Q: A lone tryptophan, on a loop at the end of the chain, marks a site otherwise built from helices and short connecting loops. The target is an HTH merR-type domain-containing protein from the Terrabacteria group, and the binder is an antibody Fv.

The target sequence is: MRITEAAKRLGMSPRMLRYRESLGLLPPVREQGAHRRFGPEELSAVAQGVELERRFDISPGELAFALRVLSEPAVAQAVRDLGLRIGRLQAPRRALDFEKEKALRLLQGRTGPARPGHGAEPAGHADRRPPDRSWE

The starting design is: VH: EVQLVQSGAEVKKPGASVKVSCKASGYTVTYFYTHWVRQAPGQGLEWIGGIYPGSGYAVYRRKFQGRVTMTADTSTSTVYMELSSLRSEDTAVYYCARLSLDNALDVWGQGTLVTVSS VL: DVQVTQSPSSLSASVGDRVTITCRSSQSRRYGNRNYYLSWYLHKPGKAPQLLIYEDTNRFSGVPDRFSGSGSGTDFTLTISSLQPEDFATYYCMQTRGSRATFGQGTKVEIK

Predicted starting complex, target first:
């Protein structure tokens, strides 16, 4: 079906439906240059997007950005870096991972130099704990 | 025609449970929240909660948390509300209603009277 | 929980009168809140409620022109410009907040 009929069945304006399409919130058009057709998959995707917006109290643009975080490594890394800096995210145990790698190298070499210091990696200022409560 | 048809009246004793059905026709039930609203005698409308059958996600008013469960059977386009540990103050007419994507309860069931008495 | 308060609780009016019902939410749309909307309903004894106004000010399909909604933020108004005999009913506002909803306590409109 075409956009005006789809909008009617969903109970939203054709303009809003086009806006959501422009944000990447609908399945891609399979054939370049083809008119977008709305079937059950497209209608279901729009409805699911609106439900997520309601459940989490976000806009269509915020949902679109969340999808970019999930699909674009550079965006994901930038957002993760901010989350680590402000303490909303916890770093993986880099010190533990670093110690595991050092131990593995020592086992493979078996003749390594003097044992490294006890500690984890000396970047300890990054140890930020989130609150015990769930973020909402 | 778009409509919601509810199951018939129920009479229950305190401590029992009731399960009310709400069958949708004329539209795709998985695209919309279905909300439940009740009205006790002499009282106003009270929102109980809602379910999105597309995912099964349900949200309940805090007052009912722990006593209410909303479920859906998408193969029959039917939504259910089950209220447990019934008390006399749960006597009410229970409505299901569709939440439109433009943010209002635009389609209502006919209501189901639930009476809780000794 | 957010509270939604209607005023008045009841009123009596004659056919042809202008009737105004107000609805006040204890919580306004804040910065960042995307999905806060108000709707108005008519409810007659023995019948299901009927939608009148959605998204604060929009008249639902088939609702007579004498019904109008106005307001924003925390204060909203339903106006009936010329009351008709069939308008005897109890009127409710409902605020949606994402997936949640809250009704006002209702306003009973009686025709003299």
């Amino acid at each position: 079906m075409r956009i005006t009929e789809a909008a009617k069945r969903l109970g939203m304006s054709p303009r809003m439906l086009r806006y959501r399409e422009s944000l990447g919130l609908l399945p891609p058009v399979r054939e370049q240059g083809a008119h977008r057709r709305f079937g059950p998959e497209e209608l279901s995707a729009v409805a699911q997007g609106v439900e997520l917006e309601r459940r989490f109290d976000i806009s269509p643009g915020e949902l679109a950005f969340a999808l970019r975080v999930l699909s674009e490594p550079a965006v994901a890394q930038a957002v993760r870096d901010l989350g680590l800096r402000i303490g909303r995210l916890q770093a993986p145990r880099r010190a533990l991972d670093f110690e595991k790698e050092k131990a593995l190298r020592l086992l493979q070499g078996r003749t390594g130099p003097a044992r490294p210091g006890h500690g984890a990696e000396p970047a300890g200022h990054a140890d930020r704990r989130p609150p015990d409560r769930s973020w909402e | 025609e778009v409509q919601l048809v509810q199951s018939g009246a129920e009479v229950k004793k305190p401590g029992a449970s009731v399960k009310v059905s709400c069958k949708a026709s004329g539209y795709t039930v998985t695209y919309f929240y279905t909300h439940w609203v009740r009205q006790a005698p002499g009282q106003g409308l009270e929102w109980i909660g809602g379910i999105y059958p597309g995912s099964g996600y349900a949200v309940y008013r805090r007052k009912f948390q722990g006593r209410v469960t909303m479920t859906a059977d998408t193969s029959t386009s039917t939504v259910y509300m089950e209220l447990s540990s019934l008390r006399s103050e749960d006597t009410a007419v229970y409505y299901c209603a569709r939440l439109s994507l433009d943010n209002a309860l635009d389609v209502w069931g006919q209501g189901t009277l639930v009476t809780v008495s000794s | 929980d957010v509270q939604v308060t209607q005023s008045p609780s009841s009123l009596s009016a004659s056919v042809g009168d202008r009737v105004t019902i107000t609805c006040r939410s204890s919580q306004s749309r804040r910065y960042g809140n995307r999905n806060y909307y108000l709707s108005w309903y008519l409810h007659k004894p023995g019948k299901a409620p009927q939608l009148l106004i959605y998204e604060d000010t929009n008249r639902f399909s088939g609702v007579p022109d004498r019904f109008s909604g106005s307001g924003s933020g925390t204060d909203f108004t339903l106006t009936i410009s010329s009351l008709q005999p069939e308008d005897f009913a109890t009127y409710y506002c409902m605020q949606t907040r994402g997936s949640r909803a809250t009704f006002g306590q209702g306003t009973k409109v009686e025709i003299k």

How should I read your answers?

A: Every structure and binding effect here is computed, and none is an experimental measurement. H: and L: mark the binder's heavy and light chains, and residues without a prefix belong to the target. Numbering runs sequentially along each chain.

Q: The first round is L:R34F, in CDR-L1. How does it compare with the starting design?

A: It is predicted to fall far short. L:R34 forms a salt bridge with E62, lies against I58 and S59, and hydrogen-bonds to D57 through its backbone. Phenylalanine cannot pair with the glutamate, which may explain the loss, though the variant has no reliable pose to inspect. The arginine stays.

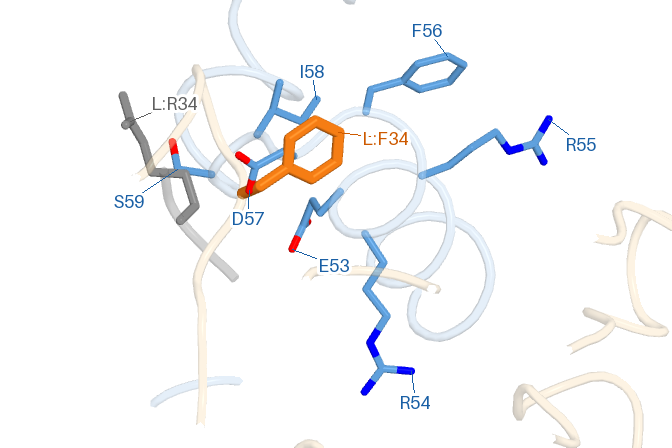
L:R34F is overlaid on the earlier pose beside target residues E53 to S59, with the old side chain gray, the new one orange and the target blue. In every panel, a dashed line is a polar contact in that particular model; the text counts only contacts that most of the models share.

Q: Is L:R30P, in the same loop, an improvement or a regression?

A: Neither; predicted binding is on par. Position L:30 makes no lasting contact as arginine or proline. Nearby, L:R34 gains a hydrogen bond to the D57 backbone but loses its packing against I58 and S59. The starting design remains the best so far.

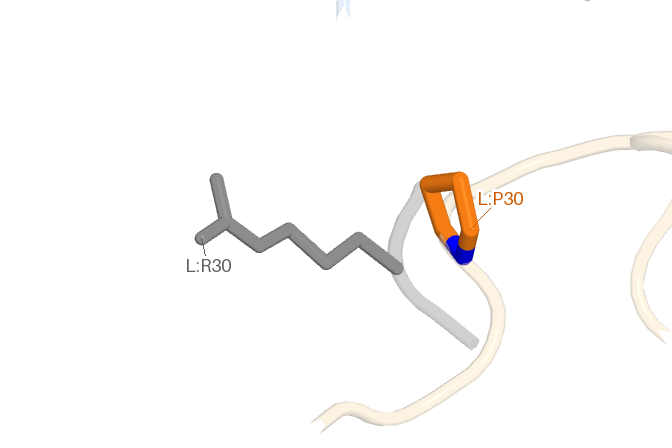
L:R30P is shown with no target residue near enough to draw.

Q: What do L:R30P, L:N33S and L:Y36N together do to affinity?

A: Predicted affinity increases. L:N33 only grazes D57, whereas the shorter serine hydrogen-bonds to it. Position L:36 gives up its faint contact with D57, the proline still has no stable partner, and L:R34 adds packing against E62. A hydroxyl suits an aspartate, so the serine is a plausible contributor, but its effect is not isolated. All three substitutions carry forward.

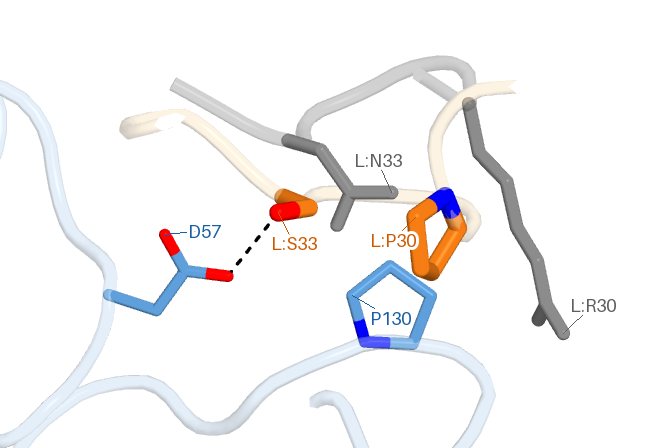
L:N33S and L:R30P are shown with target residues D57 and P130.

Q: Is H:Y33M, in CDR-H1, favourable or unfavourable?

A: Favourable, by prediction. The tyrosine rests against E51 and R54 on a target helix, while methionine only brushes R54. The binder shifts, gaining a hydrogen bond from H:S55 to E51 and a backbone bond between H:L101 and G11. It loses the bonds from H:Y52 to the A47 backbone and from L:S99 to the R54 backbone. Replacing a rigid ring with a flexible side chain may let the whole interface settle better. This becomes the best design so far.

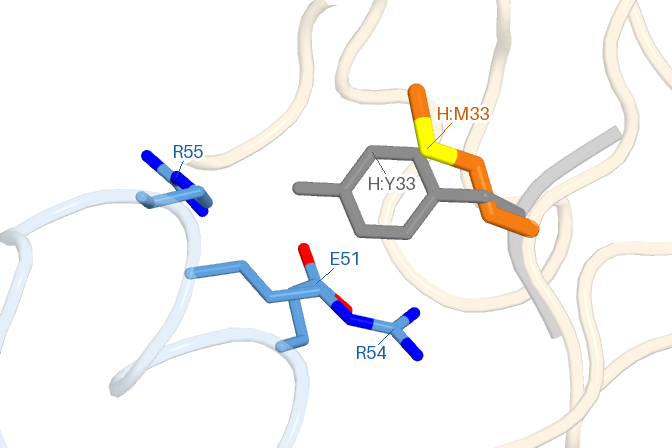
H:Y33M is shown with target residues E51, R54 and R55.

Q: How does a variant with H:Y31W, H:Y52F and L:R97K compare with that design?

A: It falls short in predicted affinity. In CDR-H1, H:Y31 covers L10, L43, S44 and A47, and tryptophan keeps all but S44. In CDR-H2, H:F52 retains the E51 contact and adds R54 and R55. In CDR-L3, L:K97 forms a salt bridge with D57, where arginine had no stable partner. The pose moves, and L:S99 regains its backbone bond with R54. These mostly added contacts do not explain the decline, and none of the substitutions is kept.

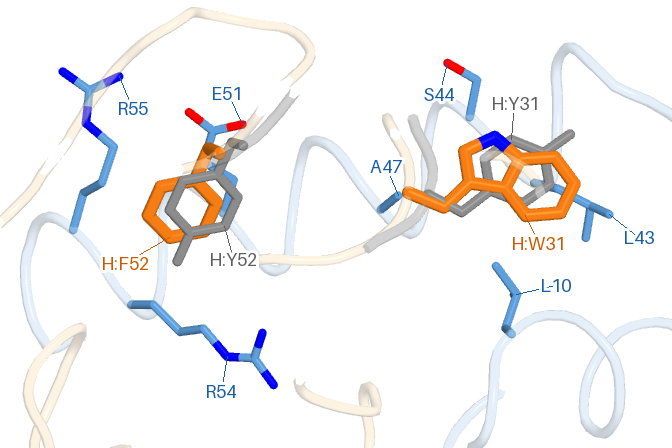
H:Y31W and H:Y52F are shown with target residues L10, L43, S44, A47, E51, R54 and R55.

Q: Is the combination of H:Y31T, H:Y52H and L:Q27N an improvement or a regression?

A: A large predicted regression. Beforehand, H:Y31 sits on the patch around L43, H:Y52 leans on E51, and L:Q27 in CDR-L1 just reaches E136. The variant cannot be placed with confidence. Shrinking two aromatic side chains may remove useful packing, but the blame cannot be divided. All three are dropped.

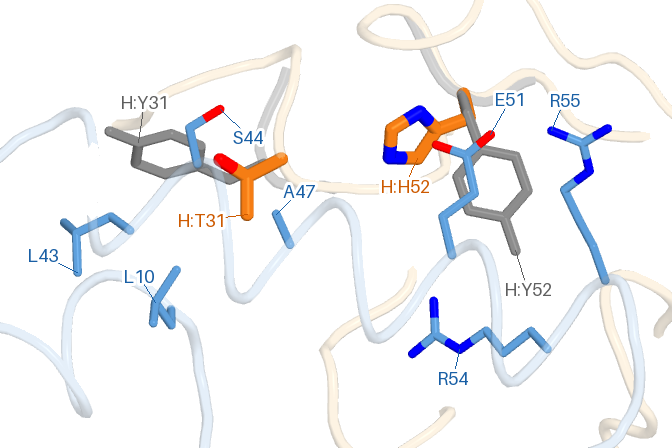
H:Y31T and H:Y52H are overlaid on the earlier pose with target residues L10, L43, S44, A47, E51, R54 and R55.

Q: What is the effect of H:Y31V, H:N103Y and L:G98E?

A: Modelled affinity decreases sharply, and no dependable pose emerges. Valine offers less surface than H:Y31. Tyrosine puts a bulky ring where H:N103, in CDR-H3, hydrogen-bonds to R54. Glutamate adds size and charge where L:G98, in CDR-L3, skims that same arginine. Any of these could hurt, and the best design so far is unchanged.

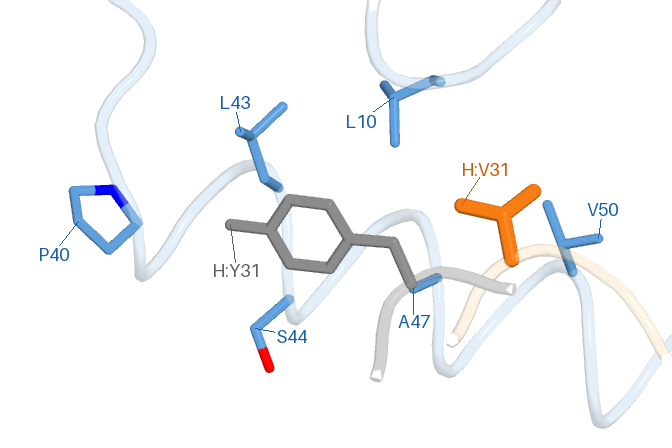
H:Y31V is shown with target residues L10, P40, L43, S44, A47 and V50.

Q: Is L:G98R favourable or unfavourable?

A: Neither; it looks neutral in the prediction. The glycine's slight contact with R54 gives way to arginine packing against D57, while L:N35 loses a hydrogen bond to that aspartate. The gain and loss may cancel, and glycine stays.

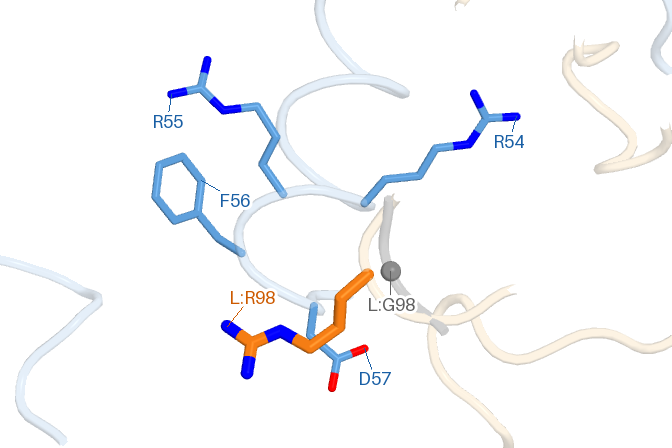
L:G98R is shown with target residues R54, R55, F56 and D57.

Q: How does H:Y31L compare with the best design so far?

A: It matches it closely in computed affinity. The pose adjusts, and leucine holds L43 and A47 while letting go of L10 and S44. This suggests that a hydrophobic side chain with enough reach can serve without a ring or hydroxyl. The tyrosine is retained.

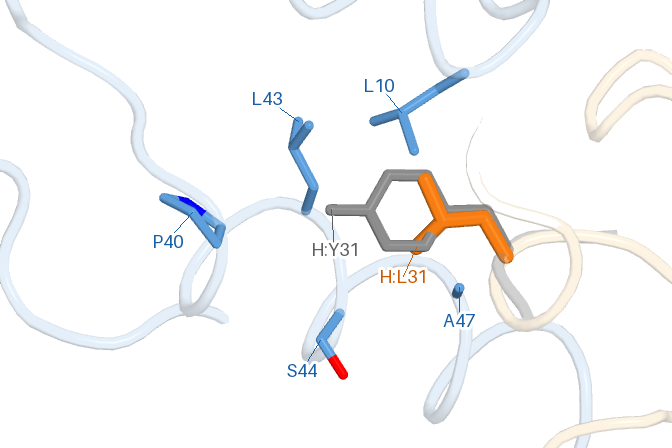
H:Y31L is shown with target residues L10, P40, L43, S44 and A47.

Q: Is H:Y31T on its own an improvement or a regression?

A: A predicted regression. The binder moves, and the tyrosine's broad packing dwindles to glancing contacts with L10 and A47. Threonine is probably too short and polar to cover this largely nonpolar patch. It is not kept.

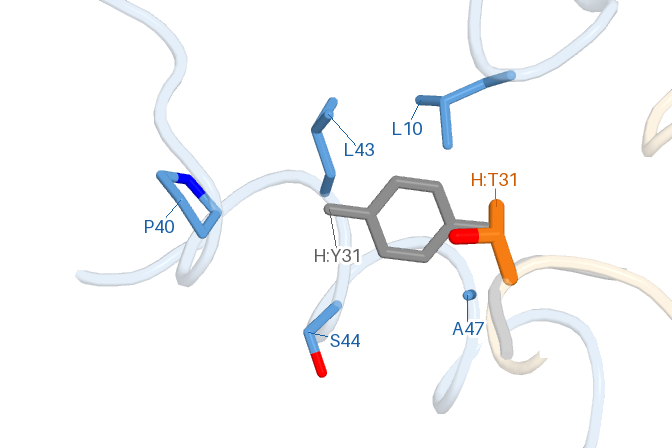
H:Y31T is shown with target residues L10, P40, L43, S44 and A47.

Q: What do H:Y31L, H:F32H and H:L101Y do together?

A: They have no discernible effect on predicted affinity. H:L31 keeps L10 and L43 from the tyrosine's patch, and H:H32 only grazes L10, against which phenylalanine packs. In CDR-H3, H:Y101 contacts L10, M12 and V50 as leucine does, but lacks its backbone bonds to L10 and G11. H:D102 also loses its G11 backbone bond and M12 packing, and L:N35 loses a bond to D57. The contacts do not explain why these losses cost so little. The set is not carried forward.

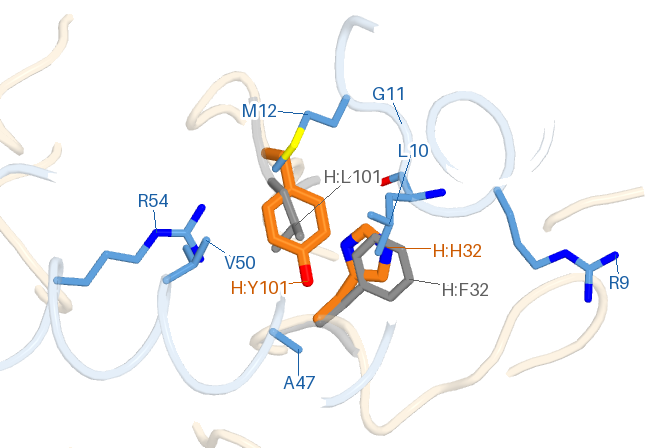
H:L101Y and H:F32H are shown with target residues R9 to M12, A47, V50 and R54.

Q: Is H:F32L favourable or unfavourable?

A: Neither; it is modelled as neutral. Leucine scarcely reaches L10, where the ring rests, while H:Y52 picks up packing against R55. The ring seems dispensable, but with no gain, phenylalanine stays.

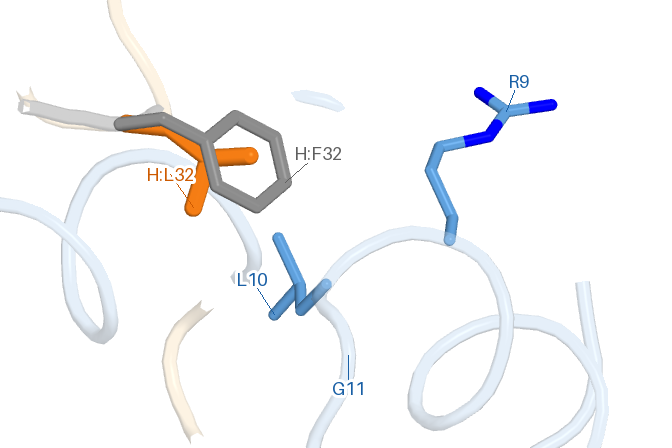
H:F32L is shown with target residues R9, L10 and G11.

Q: How does H:Y31W alone compare with the best design so far?

A: It is predicted to fall far short. The pose shifts, tryptophan holds none of the tyrosine's contacts, and H:L101 loses its backbone bond to G11. Tryptophan does reach the patch alongside H:Y52F and L:R97K, yet that variant also loses ground. The larger ring may be hard to accommodate without disturbing the interface, and it is discarded.

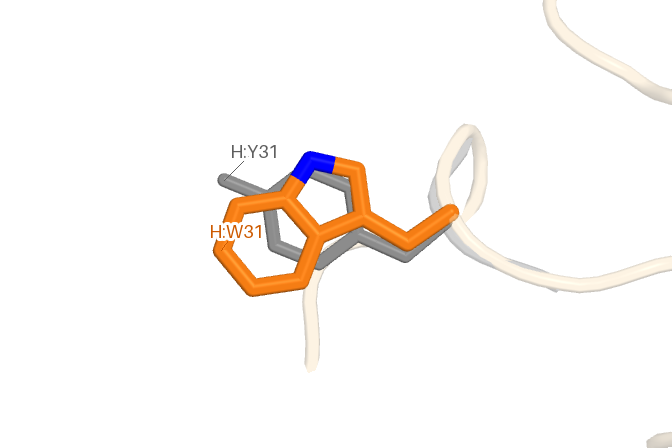
H:Y31W is shown with the old binder overlaid on the new pose and no target residue near enough to draw.

Q: Is H:N103D an improvement or a regression?

A: A large regression in predicted binding. The asparagine hydrogen-bonds to R54, and the aspartate variant has no trustworthy pose. An acid might seem a natural partner for arginine, but it removes the amide's hydrogen-bond donor and puts a second negative charge beside H:D102. Either could unsettle the loop, though that is inference. Asparagine stays.

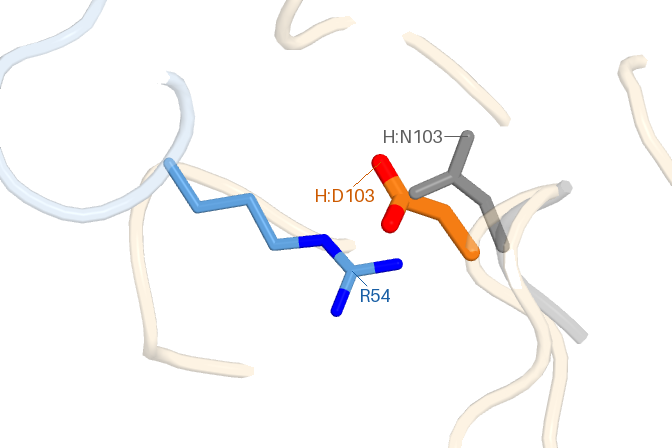
H:N103D is overlaid on the earlier pose beside target residue R54.

Q: What is the effect of H:S100T, also in CDR-H3?

A: Predicted affinity increases. Threonine preserves the serine's backbone hydrogen bond to R54 and, as the pose shifts, adds packing against G11. Glycine leaves the target's backbone exposed, so the extra methyl group may fill a small gap there. The substitution is kept.

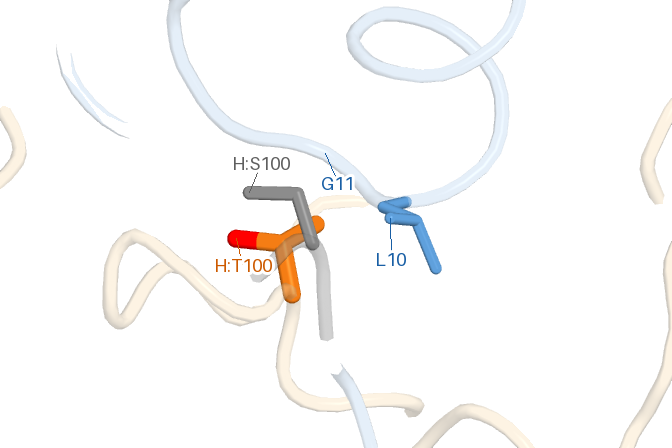
H:S100T is shown with target residues L10 and G11.

Q: Which design is best overall?

A: The one carrying L:R30P, L:N33S, L:Y36N, H:Y33M and H:S100T. It is predicted to bind far better than the start, with a confidently modelled interface.

Its sequence is: VH: EVQLVQSGAEVKKPGASVKVSCKASGYTVTYFMTHWVRQAPGQGLEWIGGIYPGSGYAVYRRKFQGRVTMTADTSTSTVYMELSSLRSEDTAVYYCARLTLDNALDVWGQGTLVTVSS VL: DVQVTQSPSSLSASVGDRVTITCRSSQSRPYGSRNNYLSWYLHKPGKAPQLLIYEDTNRFSGVPDRFSGSGSGTDFTLTISSLQPEDFATYYCMQTRGSRATFGQGTKVEIK

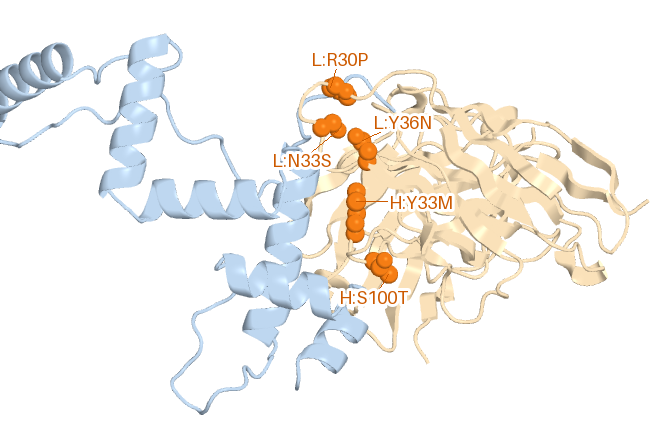
The whole final complex shows the target in pale blue, the binder in pale orange and the side chains that differ from the start as orange spheres.

Q: What does this target want from a binder?

A: The predictions favour a CDR-H3 that surrounds R54, with H:L99 packing against it, the backbone of H:T100 bonding to it and a neutral amide at H:N103. The same loop follows the target from L10 to M12, using the threonine's packing, the backbones of H:L101 and H:D102, and a large hydrophobic side chain at H:101.

At H:31, the patch around L43 and A47 favours tyrosine or leucine. Methionine is preferred to tyrosine at H:33, with H:Y52 and H:S55 meeting E51 and H:Y57 lying against R55. On the light chain, the acidic D57 and E62 favour polar and positive partners: L:R34, L:N35 and possibly serine at L:33. L:R100 rests against the tail at W135 and E136, though no round tests it.

The predictions argue against threonine or tryptophan at H:31, phenylalanine at L:34 and aspartate at H:103. They also caution against assuming that an added contact or an opposite charge will strengthen binding.